Interviewer: The target is a four-helix bundle protein from Acidobacteriota: MKQGMTKLEIRESKSVEASPLRGPRVKGFTDLQVWRLARELRKLSYCLMCGFPSEERYVLSSQLRRAAISITANIAEGFGRYSYQENIQFCRQARGSAFEVRDHLTTALDASYITPEMYEKADALTQRVVQTLNGYIRSTKTLQAERKQASP

The starting binder is a 91-residue minibinder: SPENLTFPEEIAARIRRLAESGNAKRMKKFLKPLNIIFGGNVSFLAQFGFTPEQIELLRELMRAVAASSDDDDGDEAVLERFEKFRAAMRQ

In silico complex, binder last:
Amino acid sequence: MKQGMTKLEIRESKSVEASPLRGPRVKGFTDLQVWRLARELRKLSYCLMCGFPSEERYVLSSQLRRAAISITANIAEGFGRYSYQENIQFCRQARGSAFEVRDHLTTALDASYITPEMYEKADALTQRVVQTLNGYIRSTKTLQAERKQASP
Amino acid sequence: SPENLTFPEEIAARIRRLAESGNAKRMKKFLKPLNIIFGGNVSFLAQFGFTPEQIELLRELMRAVAASSDDDDGDEAVLERFEKFRAAMRQ
């Protein structure tokens, strides 16, 4: 049983593996594990918002959407930076946005806009994004330290 | 400036240098964080001149590294896949 999912979310989920991101227009950041997880969270967040009442359109729905989009956007922007430190800073911003998503999910749960089952699924996915961001930051710091040893 | 390479460009250059060196221990040490970052999704390397065969062999090497113990510098699966990857890089 698909609790809270819309037909639009189902179609988007089915087409995710179609991967229009391959070939000469591949952006590179789509290979990042953390970006792929954050994309799944963004998709789930959009699905959840479809179930919110219209009076939330410019309040909770807008704030959840912005936070979810900011996660993937910051990851993608950091990936293209020349400085490992700049990349790490964008990853930290993405992590902050992930905590904003966590907060908004509690609001949606408290207001009964989502079921406890949908809340647990979305929060668990958000926690995986945070954990993966932490790993990405740590691994990028490792690569940064090794580059300093290799560069004069 | 020493910061003239983007993050993915730096990764690509580093993989080439490590393959050239023949140092399996250093390659394994480098691929450990890459497995965390990419999980074996290295299709972007095609944009830096890696062939599909080289990418496939690198993915196999990365999987072997992920399955190996941190303490096992002599893991035969890792060493075998490293040499196969190196051979493909020399073409």

Where do they meet?

Designer: The binder covers three stretches of the target: G28 to R36, F79 to Y84, and the helix face from Y136 to R147. All structures and binding effects here are computed, and only experiments could confirm them. Each mutant is compared with the reference, the best design so far.

Interviewer: Take F30->Y, in the binder's second helix, where F30 rests against target L143.

Designer: It is predicted to stabilize the complex and becomes the reference. Y30 keeps L143 and also reaches target E146. A ring with a polar tip probably suits this border between greasy and charged surface.

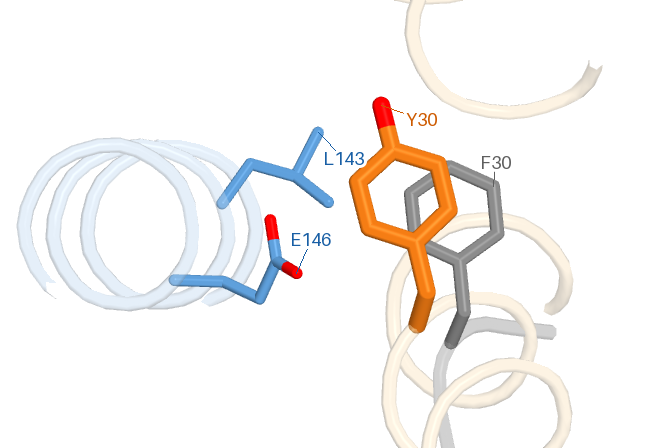
F30->Y beside target L143 and E146, with the old side chain gray, the new one orange and target residues blue. The close-ups each come from a single predicted structure, whose polar contacts are dashed; only those that persist from model to model count as bonds in the text.

Interviewer: What about P33->L? That proline, in the same helix, touches target S139, T142 and L143.

Designer: The swap is predicted to destabilize the complex, so proline stays. Leucine meets the same residues, but binder R14 loses a salt bridge to target E146, and binder F7 loses target T140. The cost may lie in these indirect changes.

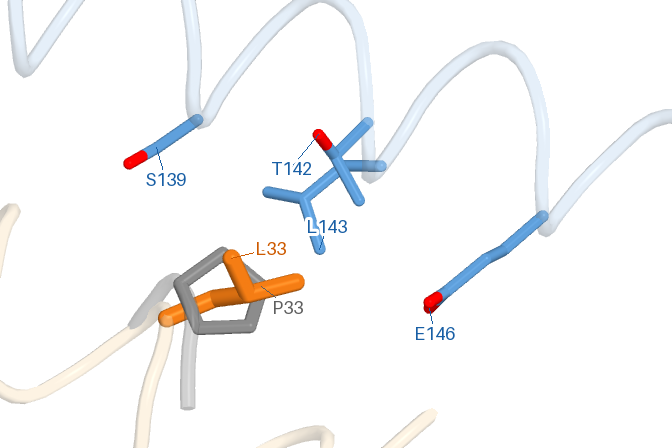
P33->L with target S139, T142, L143 and E146.

Interviewer: And N4->H + P33->Q, pairing that position with a loop residue that grazes target Y82?

Designer: Predicted stability is essentially unchanged, and the reference stands. H4 settles against Y82 and Q33 hydrogen-bonds to target S139, while binder L34 and I36 lose packing. Gains and losses may cancel.

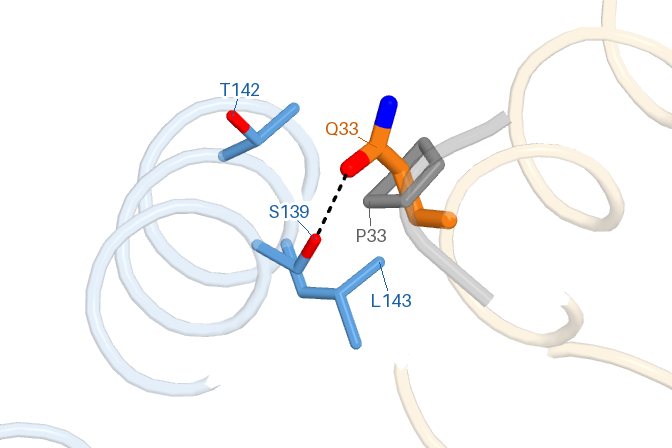
P33->Q with target S139, T142 and L143.

Interviewer: Consider I37->F + F44->Y. Binder I37 sits against target Y136, S139 and L143, with a backbone bond to Q33. F44, in the third helix, lies on target G28 and D31.

Designer: Together they are predicted to destabilize the complex severely, and neither is kept. F37 adds target L32, F79 and T140, while Y44 keeps the old contacts. However, binder F7 loses Y136 and L143, and binder N41 loses its hydrogen bond to target R36. The ring at 37 may crowd F7, though either swap could be responsible.

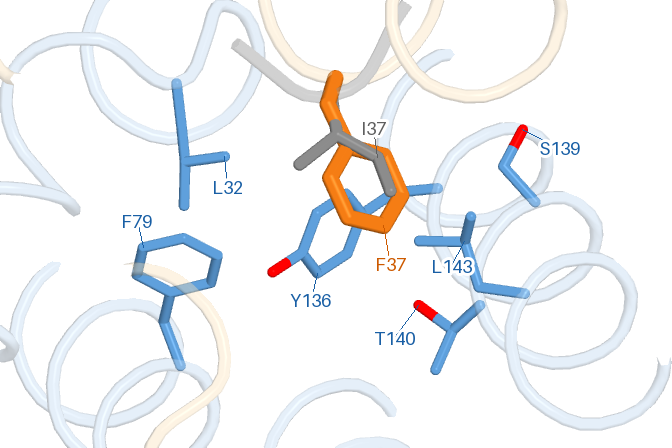
I37->F with target L32, F79, Y136, S139, T140 and L143.

Interviewer: How does P8->V + F44->L fare? P8, in the binder's first helix, touches target F79, and F44 covers G28 and D31.

Designer: This pair is predicted to destabilize the complex greatly and is dropped. V8 still touches F79, and L44 trades G28 for F79. Binder F7 loses Y136 and its backbone bond to target R81. This mutant alone cannot apportion the blame.

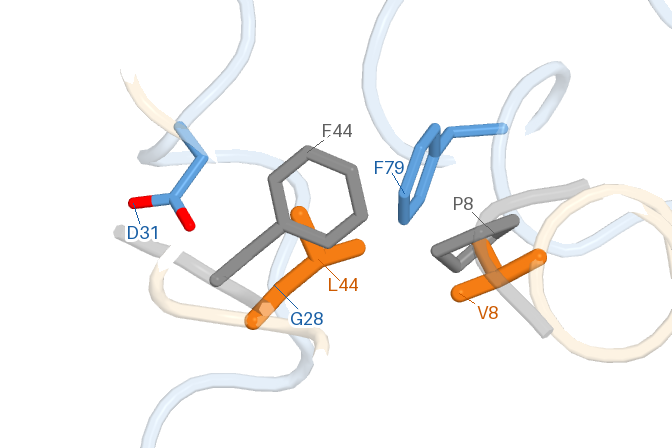
P8->V + F44->L with target G28, D31 and F79.

Interviewer: What of P33->F + F44->H, changing the residues over target S139, T142 and L143 and over G28 and D31?

Designer: A large destabilization is predicted, so the reference holds. H44 gains a hydrogen bond to D31, but the binder shifts: F33 misses S139, and binder L34 and I37 come off L143. The new bond apparently cannot offset the lost hydrophobic packing.

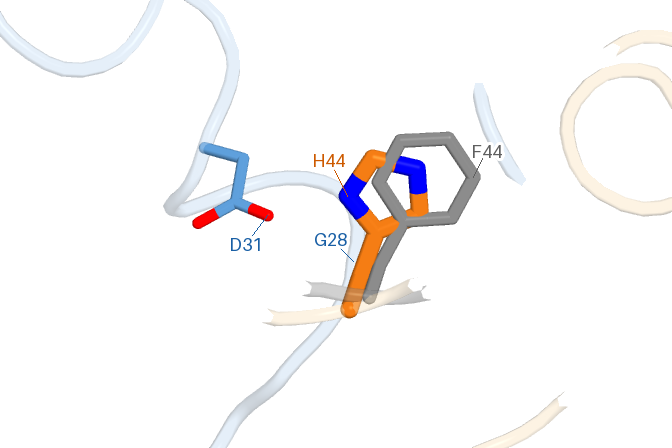
F44->H with target G28 and D31.

Interviewer: Binder F38, in the second helix, nestles against target D31, L32 and F79. What does F38->V do?

Designer: It is predicted to destabilize the complex sharply, and F38 stays. No reliable binding arrangement emerges, so I cannot describe new contacts. Valine is probably too short to fill the space between L32 and F79.

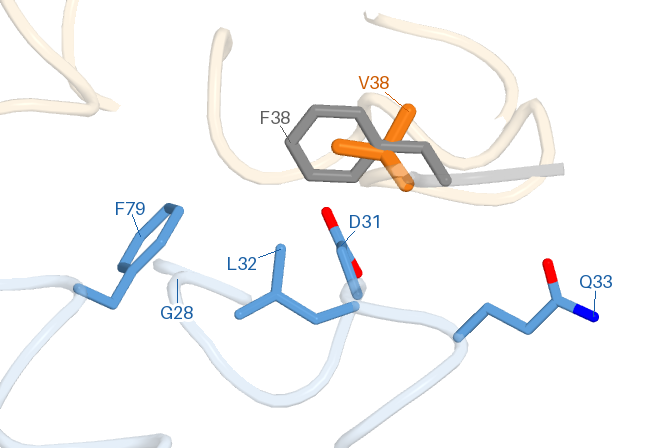
F38->V with target G28, D31, L32, Q33 and F79.

Interviewer: And F7->E? In the binder's first helix, F7 contacts target F79, Y84, Y136, T140 and L143, and its backbone bonds to R81.

Designer: Glutamate is predicted to destabilize the complex heavily and is rejected. E7 only brushes target Y82, the binder moves, and its T6 and P8 lose their contacts. A charged group is likely a poor fit for this largely aromatic pocket.

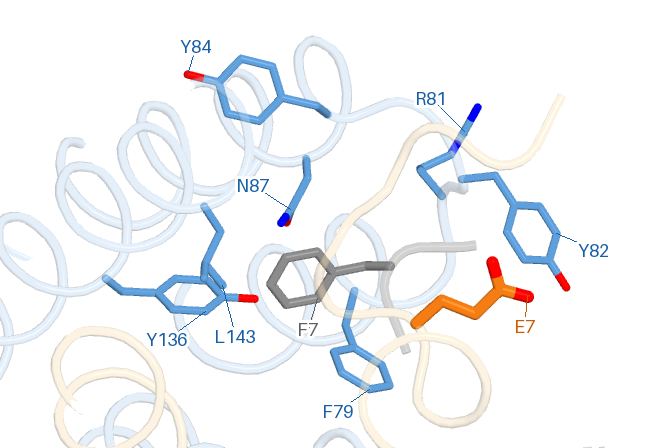
F7->E with target F79, R81, Y82, Y84, N87, Y136 and L143.

Interviewer: What about R17->F, further along that helix, where arginine has no lasting target contact?

Designer: The prediction is about level, so R17 remains. F17 reaches P152, the target's terminal residue, which may be too mobile to offer much grip.

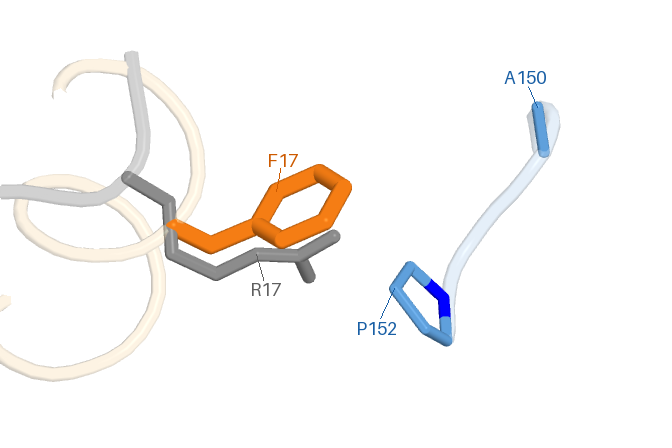
R17->F with target A150 and P152.

Interviewer: How about I37->M, at the binder position facing target Y136, S139 and L143?

Designer: Predicted stability hardly moves, and isoleucine stays. Methionine keeps those partners and the backbone bond to Q33 and adds target T140, but binder F7 loses Y136 and binder I36 loses S139. A flexible hydrophobic chain seems to fit, at some cost to its neighbors.

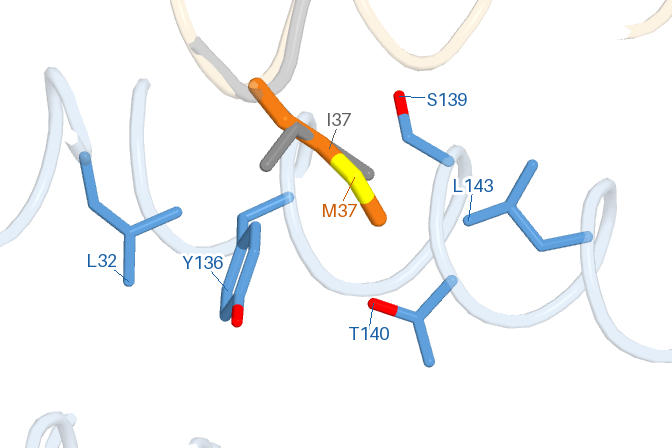
I37->M with target L32, Y136, S139, T140 and L143.

Interviewer: What happens with F44->L by itself, replacing the ring over target G28 and D31?

Designer: It is predicted to destabilize the complex strongly, so it could account for the earlier result with P8->V. L44 keeps both partners and adds target F79, yet binder F7 loses T140 and its backbone bond to R81. Perhaps a flat ring lies better over glycine and seats the whole binder. F44 stays.

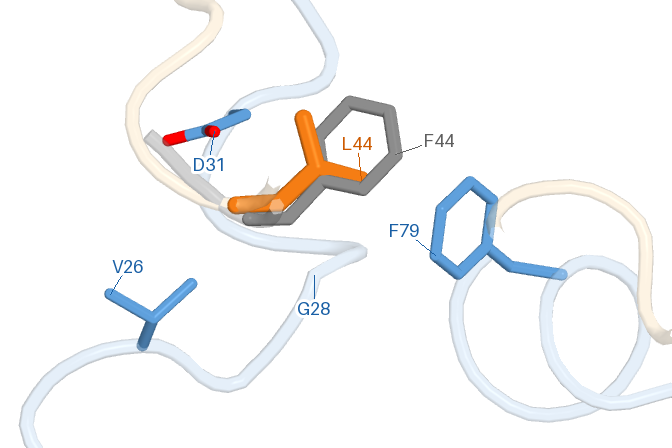
F44->L with target V26, G28, D31 and F79.

Interviewer: Take E10->D + V42->L. In the binder's first helix, E10 touches target Y84 and forms a salt bridge with R147. V42, in the third, skims target D31.

Designer: This mutant is predicted to stabilize the complex, and both swaps enter the reference. D10 keeps the salt bridge and adds a hydrogen bond to Y84. L42 still only skims D31, though binder N41 gains a bond to that residue's backbone. The shorter acid may be better placed, but neither swap is seen alone.

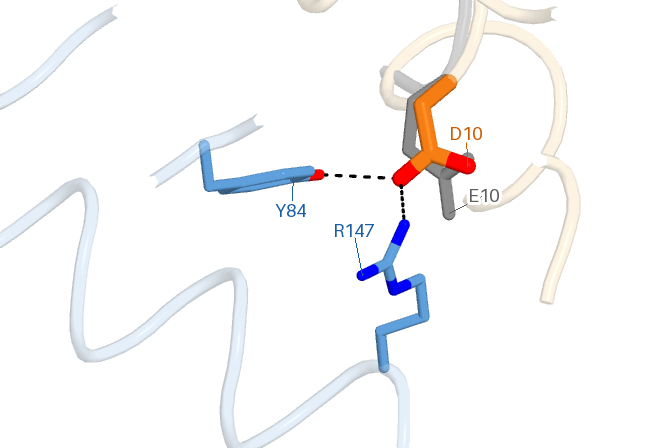
E10->D with target Y84 and R147.

Interviewer: And D10->N + F44->L? Binder D10 bonds to target Y84 and R147, while F44 now leans mainly on D31.

Designer: The pair is predicted to destabilize the complex and is set aside. Uncharged N10 loses both bonds, merely grazing target Y82, Y84 and R147. L44 touches G28, D31 and F79. Since that leucine was unfavorable before, asparagine's share is uncertain.

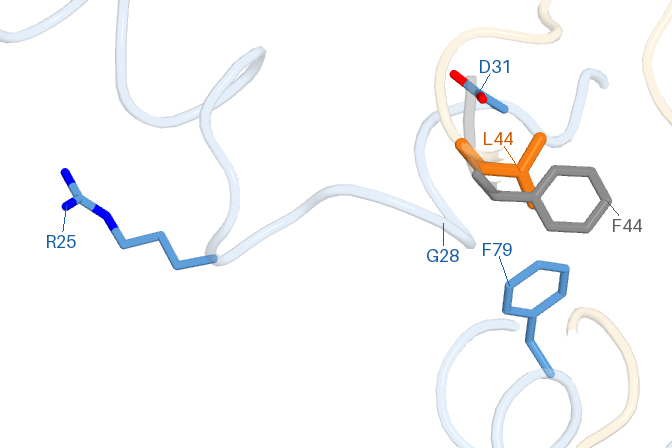
F44->L with target R25, G28, D31 and F79.

Interviewer: Binder G39, in the loop after the second helix, has only a faint contact with target Q33. What about G39->Y?

Designer: The predicted destabilization is large, and glycine stays. Y39 finds no steady partner, and the binder shifts. Its N35 and I36 lose their backbone bonds to Q33, and N41 loses the one to D31's backbone. This turn probably needs glycine's small size or backbone freedom.

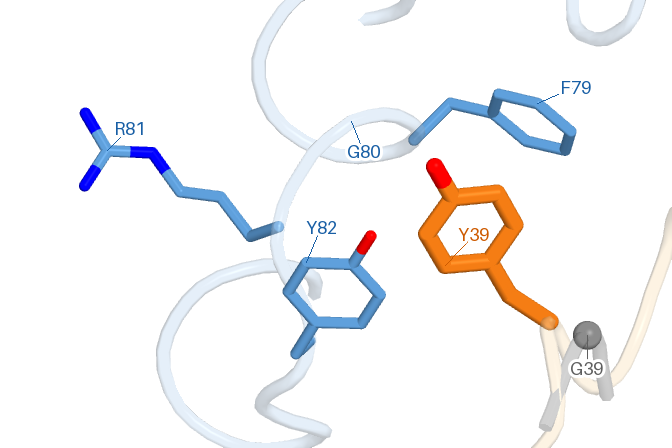
G39->Y with target F79, G80, R81 and Y82, the old binder overlaid on the new pose.

Interviewer: What does L5->M do in the binder's opening loop, where leucine brushes target Y82?

Designer: It is predicted to be about neutral and is not adopted. Methionine makes the same glancing contact, suggesting a peripheral position.

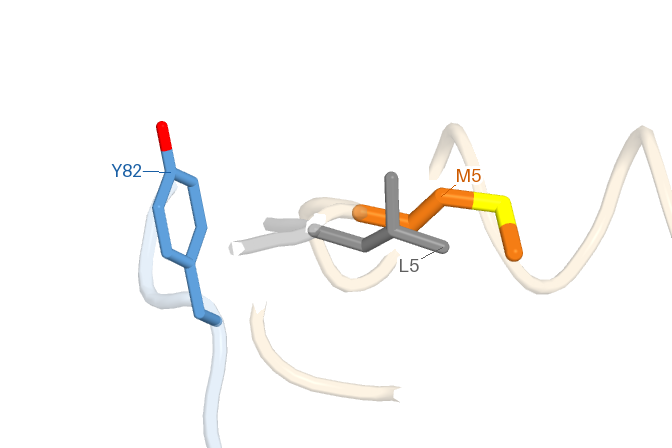
L5->M with target Y82.

Interviewer: And D10->T, at the aspartate linking target Y84 and R147?

Designer: Threonine is predicted to destabilize the complex, so D10 remains. T10 touches R147 but has neither the salt bridge nor the bond to Y84. This lone swap supports a role for negative charge here, consistent with the asparagine mutant.

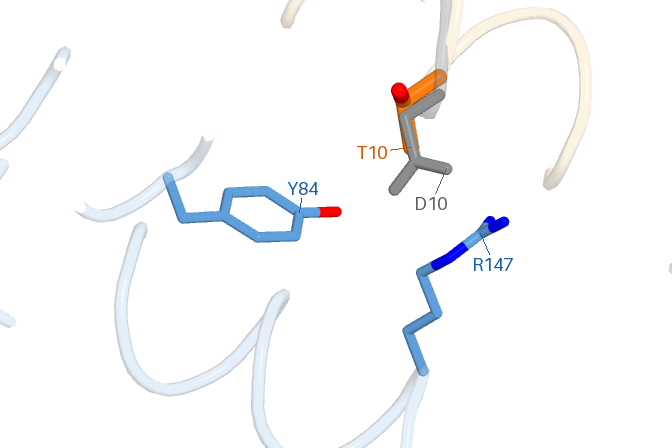
D10->T with target Y84 and R147.

Interviewer: How about L5->F + S43->R? Binder L5 grazes target Y82, and the backbone of S43, in the third helix, bonds to target D31.

Designer: Predicted stability is much the same, and neither is carried forward. F5 still only grazes Y82. R43 keeps the backbone bond, touches target V26 and forms a salt bridge with D31, but sits near target R36, whose like charge may cancel the benefit.

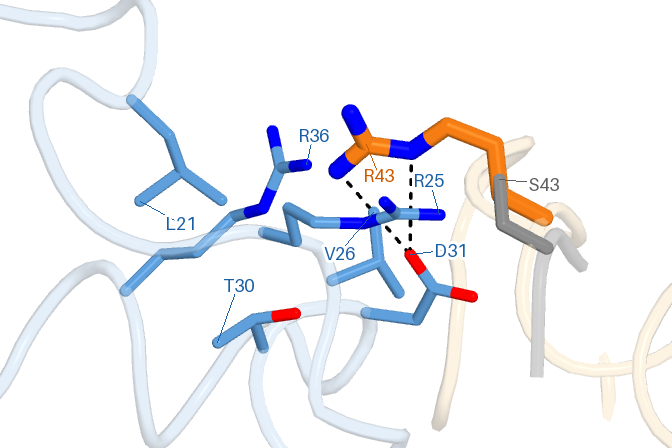
S43->R with target L21, R25, V26, T30, D31 and R36.

Interviewer: Which design comes out best overall?

Designer: The one with E10->D + F30->Y + V42->L, predicted to form a far more stable complex than the start: SPENLTFPEDIAARIRRLAESGNAKRMKKYLKPLNIIFGGNLSFLAQFGFTPEQIELLRELMRAVAASSDDDDGDEAVLERFEKFRAAMRQ

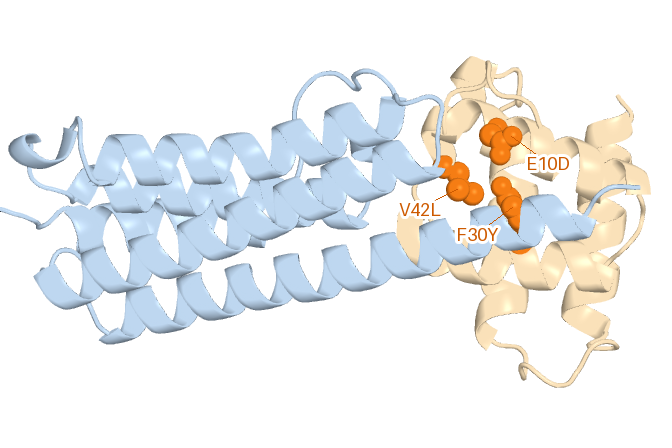
The final complex, target pale blue and binder pale orange, with side chains that differ from the start as orange spheres.

Interviewer: So what does this target want from a binder?

Designer: The predictions favor a hydrophobic core: binder F7 among target F79, Y84, Y136 and L143, F38 against L32 and F79, and F44 by D31, with isoleucine or methionine at 37. Around it, they favor tyrosine at 30 beside target L143, proline at 33, and an acid at 10 facing Y84 and R147. Glycine at 39 appears to support the neighboring bonds to target Q33 and D31.

They disfavor charge at 7, smaller aliphatic side chains at 38 or 44, leucine at 33, bulk at 39 and loss of the acid at 10. The swaps at binder positions 5, 17 and 43 bring no clear predicted gain, and added contacts seem worth little when the core loses its own.